Biochemist: The target is a bacterial protein of the nuclear transport factor 2 family. Where does the minibinder sit?

Structural biologist: On a loop, strand and helix in one part of the chain, and a helix and tail near the C-terminus. All structures and binding effects here are calculated, and would need testing at the bench.

Biochemist: The target sequence is MKRKQDQTHTKKKMKVIENYKMAIENSDENLLKEVFASQVRVEVPAGPSVDHPASTASYILSQVAKTAPGIRCDLTADAGNNWFFLCFEGELESQKLQAIDQVHLNNDGKIDHIIIYMRPIPVAQKFAEVIMQRLQPAR

The binder starts as DPTEQVLKNAEAIAKKIPNNKKAQAILADLKSYSLDELREKYGSPEGRNELMKKLFAIMDLYHEEKDAQ

Co-folded model of the target and the binder:
Amino acid sequence: MKRKQDQTHTKKKMKVIENYKMAIENSDENLLKEVFASQVRVEVPAGPSVDHPASTASYILSQVAKTAPGIRCDLTADAGNNWFFLCFEGELESQKLQAIDQVHLNNDGKIDHIIIYMRPIPVAQKFAEVIMQRLQPAR
Amino acid sequence: DPTEQVLKNAEAIAKKIPNNKKAQAILADLKSYSLDELREKYGSPEGRNELMKKLFAIMDLYHEEKDAQ
């Protein structure tokens, strides 16, 4: 049986994860900044792993639903040790894709590490090409 | 062409922060090579990751400068 304190911490963590989910689905860059730690390690399916300031990480992740419009998370799992999995499904150019975001919360309840997995490989490669074209500065 | 796309993105971002010496130095180094030289230098999987890291370094400098304003 969880103590009352542990249930409260779990509820807080799930709210941060729900905000991350909504921010991805809605391309909400400001909500991403709100849930991100000052530095976020981002690991992408077809590129390098980089430690980004929150503003860069928020910008990059805000491009996901613009690249795969209608992407939605239909499964969230608490994996323990402050790790969570979010399973997304979407489409790119009428080709179905599936992604998992493996997300870590630091001791302040902010996201400090994101690992993104995507399938099938041909669609994941196309996704990487399209999102690269979007990675230009906002005005 | 992924090498050319990275260079175009790096140039577009660096132009937004013309007084950022670190970003300009990264761009200048990339532009000191021809496109074919960049393809050879960064053509391996490890090289492509290194090229992408240079783009991301410029993006980080851009966002850090905007955050400071």

What touches what?

Structural biologist: Binder helix 4 runs along the target from P48 to I60, while helix 1 meets target M132 and P137. The best design so far is our reference, and each variant is built on it and compared with it.

Biochemist: Take K8Y+N49D. Binder K8, in helix 1, has no steady contact, and N49, in helix 4, rests on target P48.

Structural biologist: Predicted binding is stronger, so this becomes the reference. Y8 reaches target Q136 and D49 stays on P48. The ring may add useful surface, though either edit could be responsible.

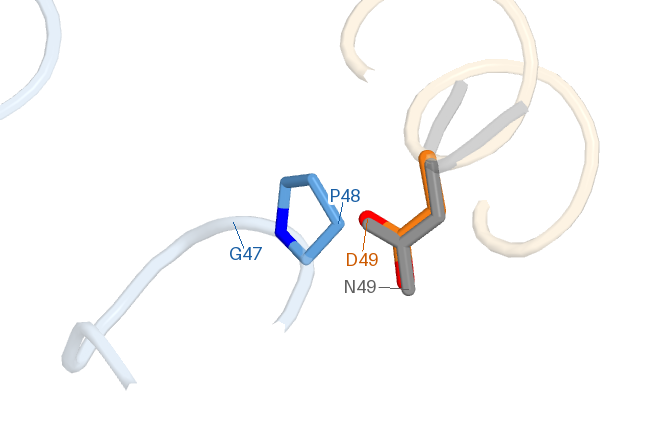
N49D beside target G47 and P48, with the old side chain gray, the new one orange and target residues blue. In every panel, a dashed line is a polar contact in that particular model; the text counts only contacts that most of the models share.

Biochemist: What about P2H+M52A? Binder P2 has no lasting contact, while M52 bridges target P48 and M132.

Structural biologist: The modelled interface deteriorates sharply, with no reliable placement of the binder. Alanine has less reach, but I can't pin the result on either edit.

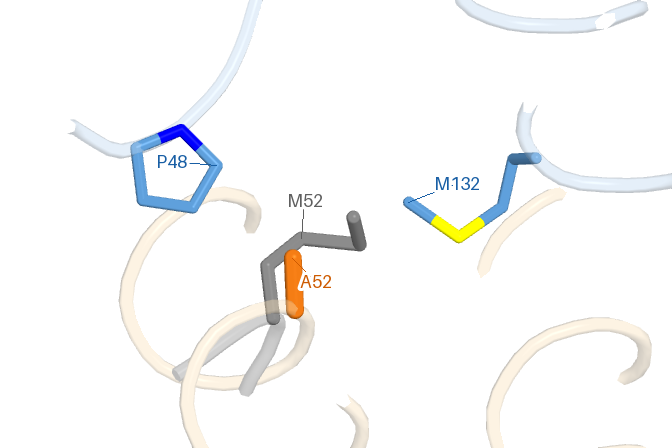
M52A with target P48 and M132.

Biochemist: And Y8M+M52L+M59L? Binder Y8 touches target Q136, M52 touches P48 and M132, and M59 lies against T56 and Y59.

Structural biologist: Predicted binding is weaker. M8 only grazes target Q136, L52 loses M132 and L59 loses Y59. The shorter leucines may fit less well, although binder F56 gains target L135.

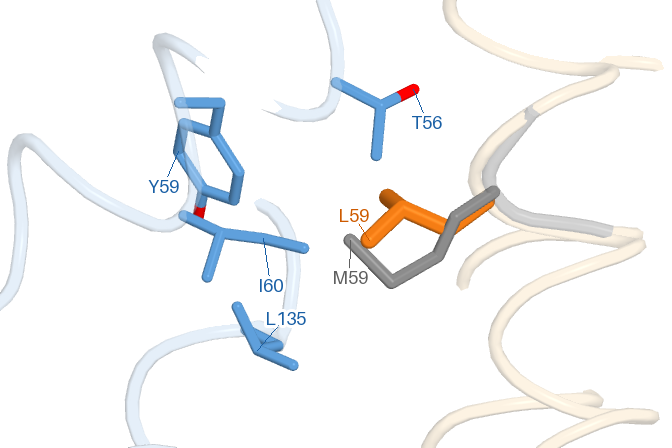
M59L with target T56, Y59, I60 and L135.

Biochemist: Y8E+D49Y+H63Q changes the residues on target Q136 and P48, plus binder H63, which contacts target S55, T56 and Y59 and hydrogen-bonds to T56.

Structural biologist: The modelled interface deteriorates. Y49 spreads over target A46, G47 and P48, but E8 loses Q136, and Q63 loses Y59 and the hydrogen bond. Those losses probably outweigh the gain.

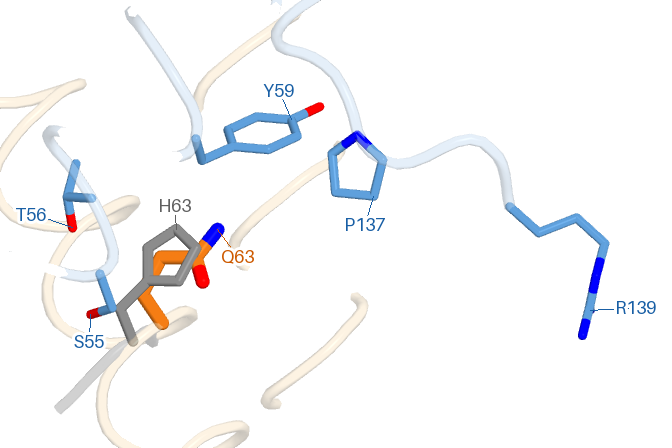
H63Q with target S55, T56 and Y59.

Biochemist: How does N9F+F56P+D60E fare? Binder N9 hydrogen-bonds to the target's M132 backbone, F56 nestles among target P48, V50, H52 and I60, and D60 hydrogen-bonds to target H52 and T56.

Structural biologist: Predicted binding is far weaker, with no dependable pose. Phenylalanine cannot replace that side-chain hydrogen bond, and proline removes a ring and probably disrupts helix 4.

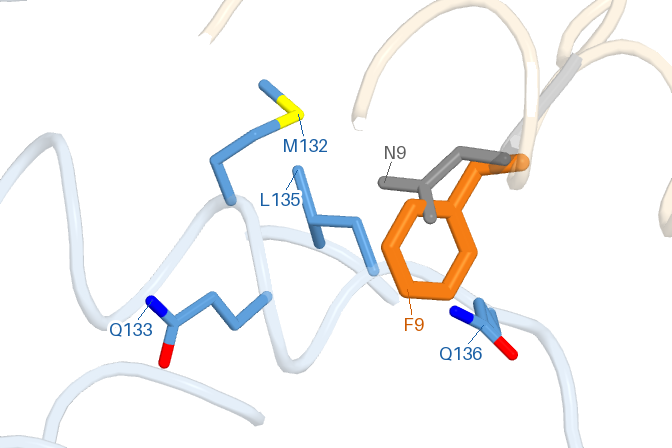
N9F near target M132 and Q136, with the variant overlaid on the reference pose.

Biochemist: In D49N+K53E, both old residues lean on target P48.

Structural biologist: Predicted binding weakens. Both replacements still touch P48, so contacts don't explain it; the altered charges might.

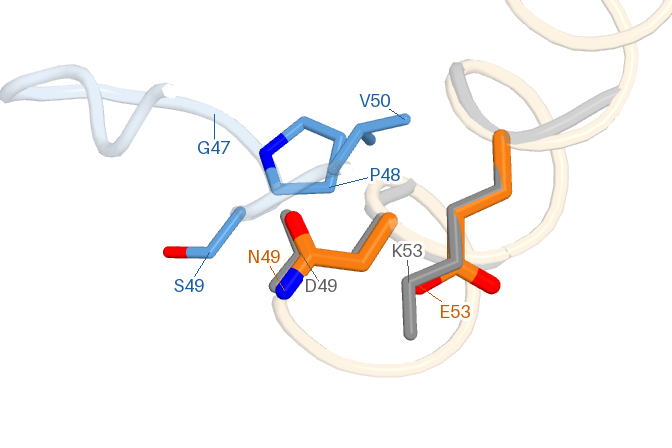
D49N+K53E around target G47, P48, S49 and V50.

Biochemist: Consider I13R+K16L+H63Q. In helix 1, I13 touches target P137 and K16 hydrogen-bonds to the target's R139 backbone. H63 sits on target S55, T56 and Y59.

Structural biologist: The modelled interface deteriorates. R13 adds hydrogen bonds to target Y59 and the L135 backbone, and binder N9, A12 and M52 gain contacts. But L16 trades its hydrogen bond for packing on P137, and Q63 again loses Y59 and the T56 bond, which may cost more.

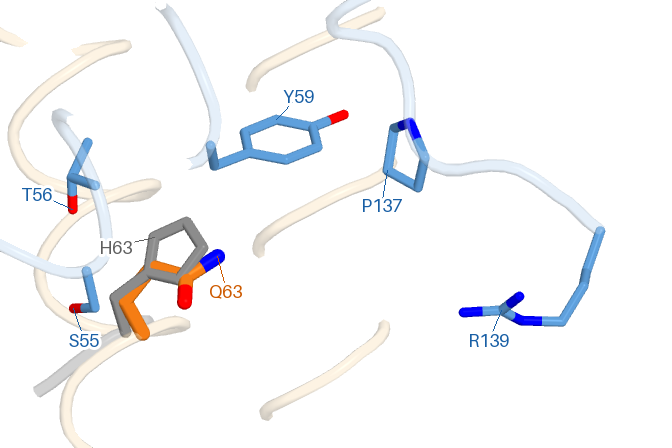
H63Q beside target S55, T56 and Y59.

Biochemist: What of I13V+K16R+D49F, whose old residues meet target P137, R139 and P48 respectively?

Structural biologist: Weaker predicted binding. V13 keeps target P137, R16 bonds to the A138 backbone instead, and F49 covers A46 to P48. Binder Y8 loses Q136, which may matter, but no clear cause emerges.

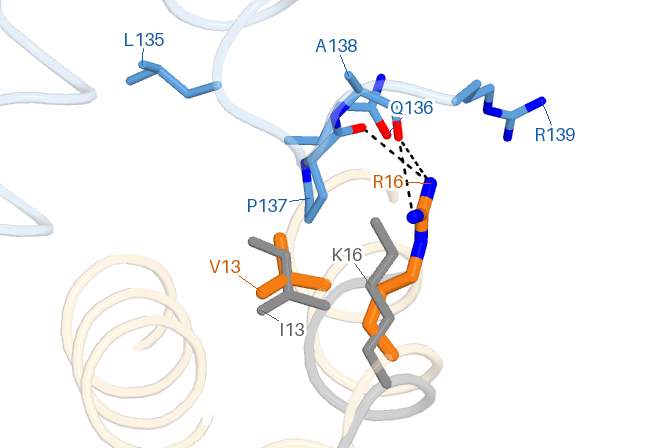
I13V+K16R along target L135 to R139.

Biochemist: And K53H+D60P? Binder K53 touches target P48, while D60 bonds to target H52 and T56 and touches P53.

Structural biologist: The modelled interface deteriorates severely, leaving the binder's position uncertain. Proline cannot make aspartate's hydrogen bonds and may kink the helix.

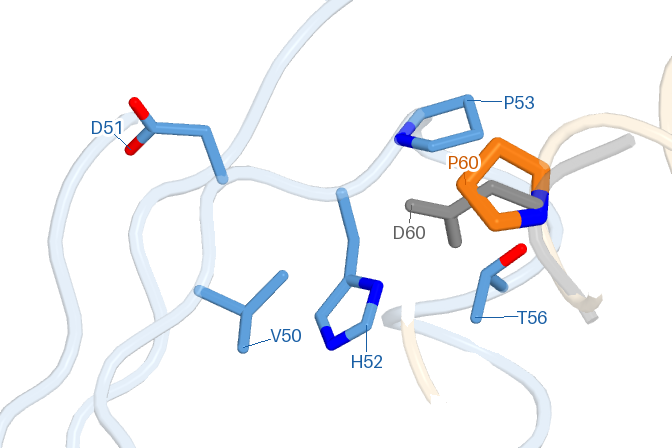
D60P near target H52, P53 and T56, with the variant overlaid on the reference pose.

Biochemist: Y8N+M59D replaces the ring on target Q136 and the methionine on target T56 and Y59.

Structural biologist: Predicted binding is much weaker, and no convincing pose appears. Burying a charge where methionine packs is a plausible cause.

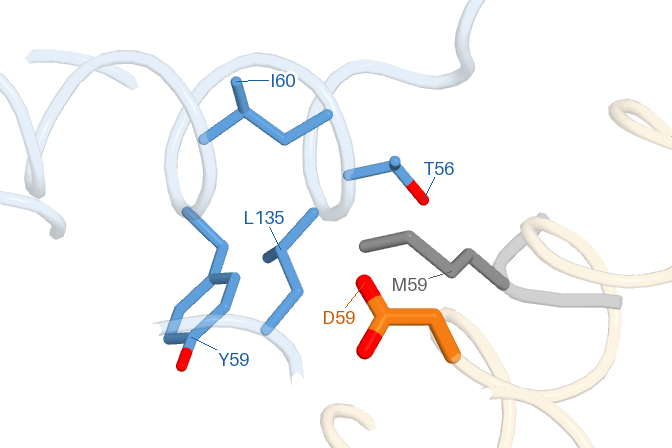
M59D with target T56, Y59, I60 and L135.

Biochemist: How about D60E+H63D? Both old residues hydrogen-bond to target T56, and D60 also to H52.

Structural biologist: A steep deterioration of the modelled interface, without a reliable pose. Glutamate may be too long for those bonds, and D63 swaps a packing ring for another nearby negative charge.

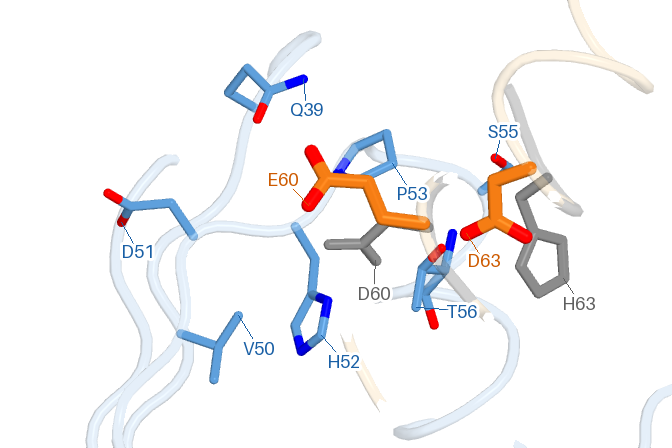
D60E+H63D near target H52, S55 and T56, with the variant overlaid on the reference pose.

Biochemist: Then D49E+F56L+D60F. D49 touches target P48, F56 lies among P48, V50, H52 and I60, and D60 bonds to H52 and T56.

Structural biologist: Predicted binding is far weaker, and the placement is unresolved. Leucine may underfill the ring's space, while F60 brings bulk and gives up both hydrogen bonds.

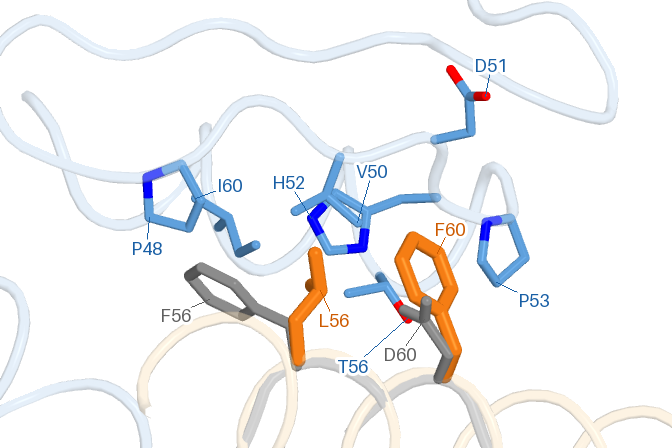
F56L+D60F near target P48, H52, T56 and I60, with the variant overlaid on the reference pose.

Biochemist: What does M52I+E64D do? Binder M52 spans target P48 and M132, and E64 rests on target P53.

Structural biologist: The modelled interface deteriorates greatly. I52 keeps both partners, the shorter D64 hardly reaches target P53, and binder L55 loses target M132. Both replacements are less suited to helices, which might contribute; the contacts alone don't explain so large a drop.

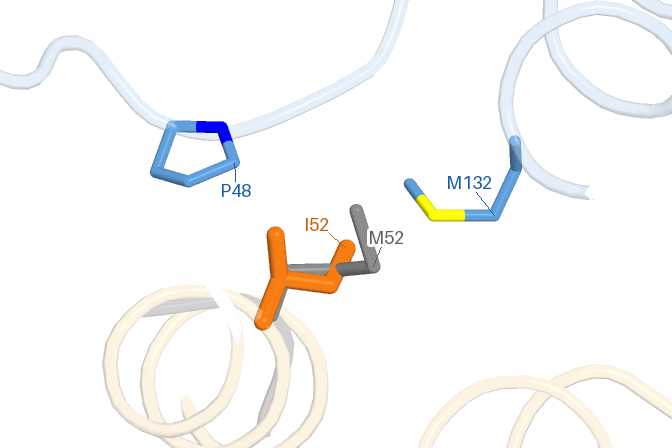
M52I with target P48 and M132.

Biochemist: F56Y+D60L alters the ring among target P48, V50, H52 and I60, and the aspartate bonded to H52 and T56.

Structural biologist: Predicted binding is much weaker, with no trustworthy pose. Every variant replacing D60 has lost its pose, so I suspect the missing hydrogen bonds.

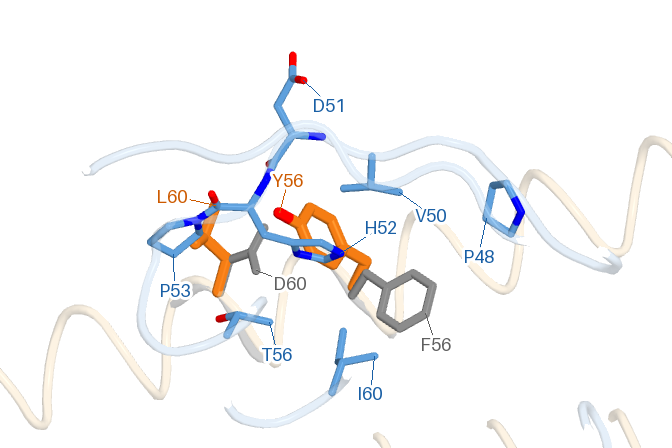
F56Y+D60L near target P48, H52, T56 and I60, with the variant overlaid on the reference pose.

Biochemist: And Y8N+K53H+H63M? Y8 touches target Q136, K53 touches P48, and H63 lies on S55, T56 and Y59.

Structural biologist: The modelled interface deteriorates. H53 keeps target P48, but binder F56 loses it, and N8 loses Q136. M63 keeps its neighbors and adds P137 but drops the T56 hydrogen bond, so extra packing apparently doesn't cover the losses.

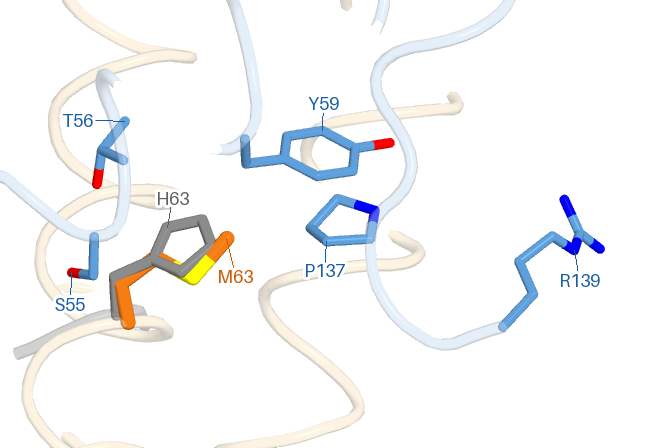
H63M with target S55, T56, Y59 and P137.

Biochemist: Take I13W+M52A. Binder I13 touches only target P137, and M52 bridges target P48 and M132.

Structural biologist: Predicted binding is far stronger, and both edits enter the reference. W13 packs against target Y59, L135, Q136 and P137 and hydrogen-bonds to the L135 backbone. Binder N9, A12 and K16 gain contacts along that tail, while A52 and L55 lose target M132. The large ring likely ties the target's helix and tail together, and M52 proves dispensable in this setting.

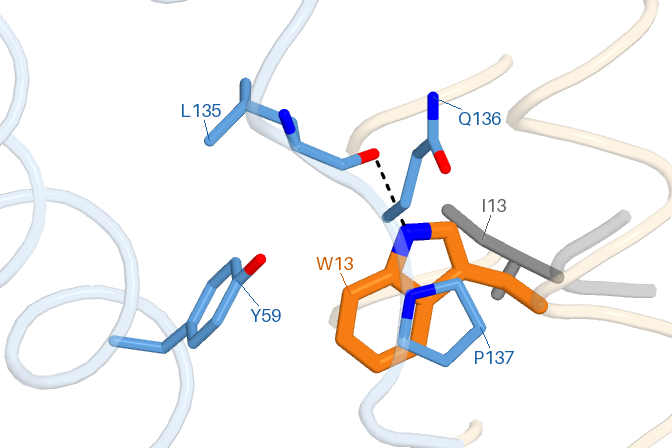
I13W with target Y59, L135, Q136 and P137.

Biochemist: What about P2H+A25E+F56Y? Binder P2 and A25, the latter in helix 2, have no steady contacts. F56 touches target P48, V50, H52, I60, M132 and L135.

Structural biologist: The modelled interface improves, making this the reference. Y56 keeps all those partners except M132, which binder Q5, V6 and L55 pick up and H2 brushes. E25 stays clear of the target, and binder M59 loses L135. A slight repacking may explain the gain. P2H+M52A, damaging earlier, is tolerated in this background, and Y56's fit points to D60L as the likelier trouble in F56Y+D60L.

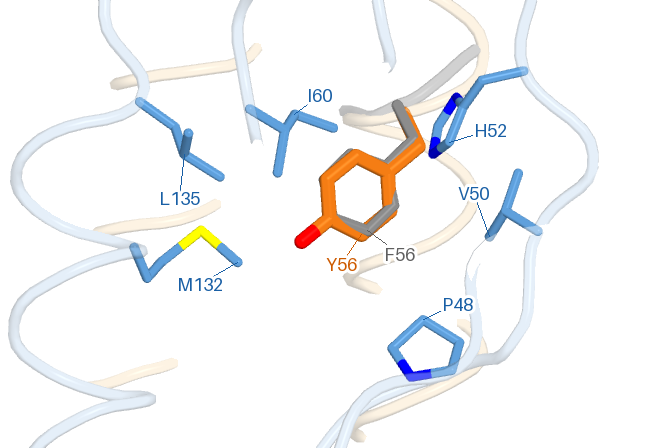
F56Y with target P48, V50, H52, I60, M132 and L135.

Biochemist: And N9Y+K16L+K53R? Binder N9 bonds to the target backbone at M132 and L135, K16 bonds to it at A138 and touches P137, and K53 touches P48.

Structural biologist: Predicted binding is weaker. Y9 bonds to the target's Q133 backbone instead and packs nearby, L16 keeps only P137, and R53 keeps P48. Binder V6 and L55 lose target M132, and Y8 loses Q136. Tyrosine's bulk and the lost hydrogen bonds may unsettle helix 1.

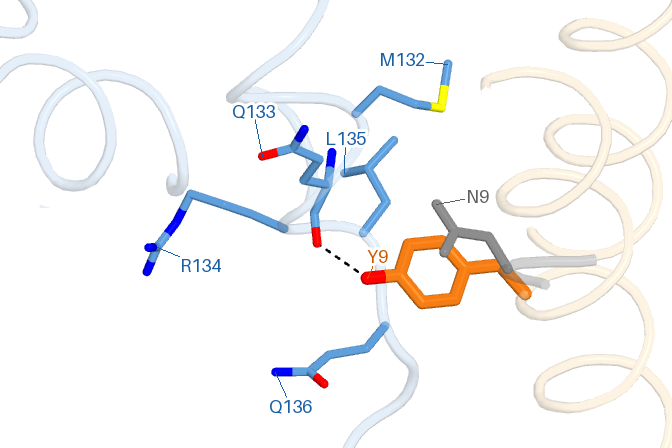
N9Y beside target M132, Q133, L135 and Q136.

Biochemist: Which design comes out best overall?

Structural biologist: The one carrying P2H+K8Y+I13W+A25E+N49D+M52A+F56Y, with a confidently modelled interface and far stronger predicted binding than the start. Its sequence is DHTEQVLYNAEAWAKKIPNNKKAQEILADLKSYSLDELREKYGSPEGRDELAKKLYAIMDLYHEEKDAQ

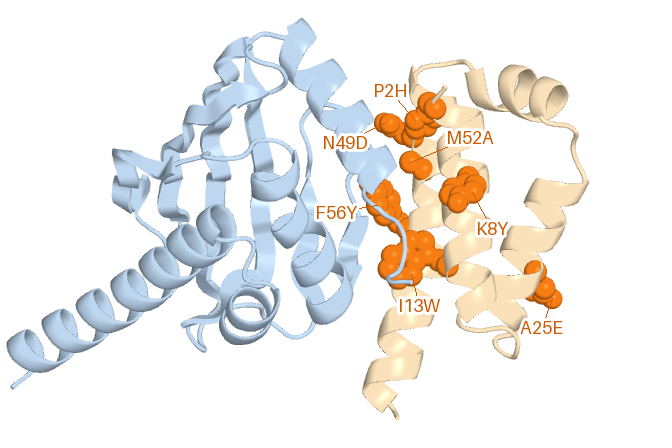
The final complex, with the target pale blue, the binder pale orange and side chains that differ from the start as orange spheres.

Biochemist: So what does this target want from a binder?

Structural biologist: Edits came in groups, so individual roles are inferred. On binder helix 1, the predictions favor tryptophan at 13 between target Y59 and the tail, tyrosine at 8 on target Q136, and hydrogen-bond donors, N9 and K16, for the tail's backbone.

On helix 4, they favor an aromatic ring at 56 among target P48, V50, H52, I60 and L135, and methionine at 59 against target T56 and Y59. Binder D60 and H63 supply the hydrogen bonds around target T56, with D60 also reaching H52. Position 52 can be small when W13 is present.

They disfavor proline within helix 4, a charge at 59, replacing D60 even with glutamate, and trading well-placed hydrogen bonds for nonpolar bulk.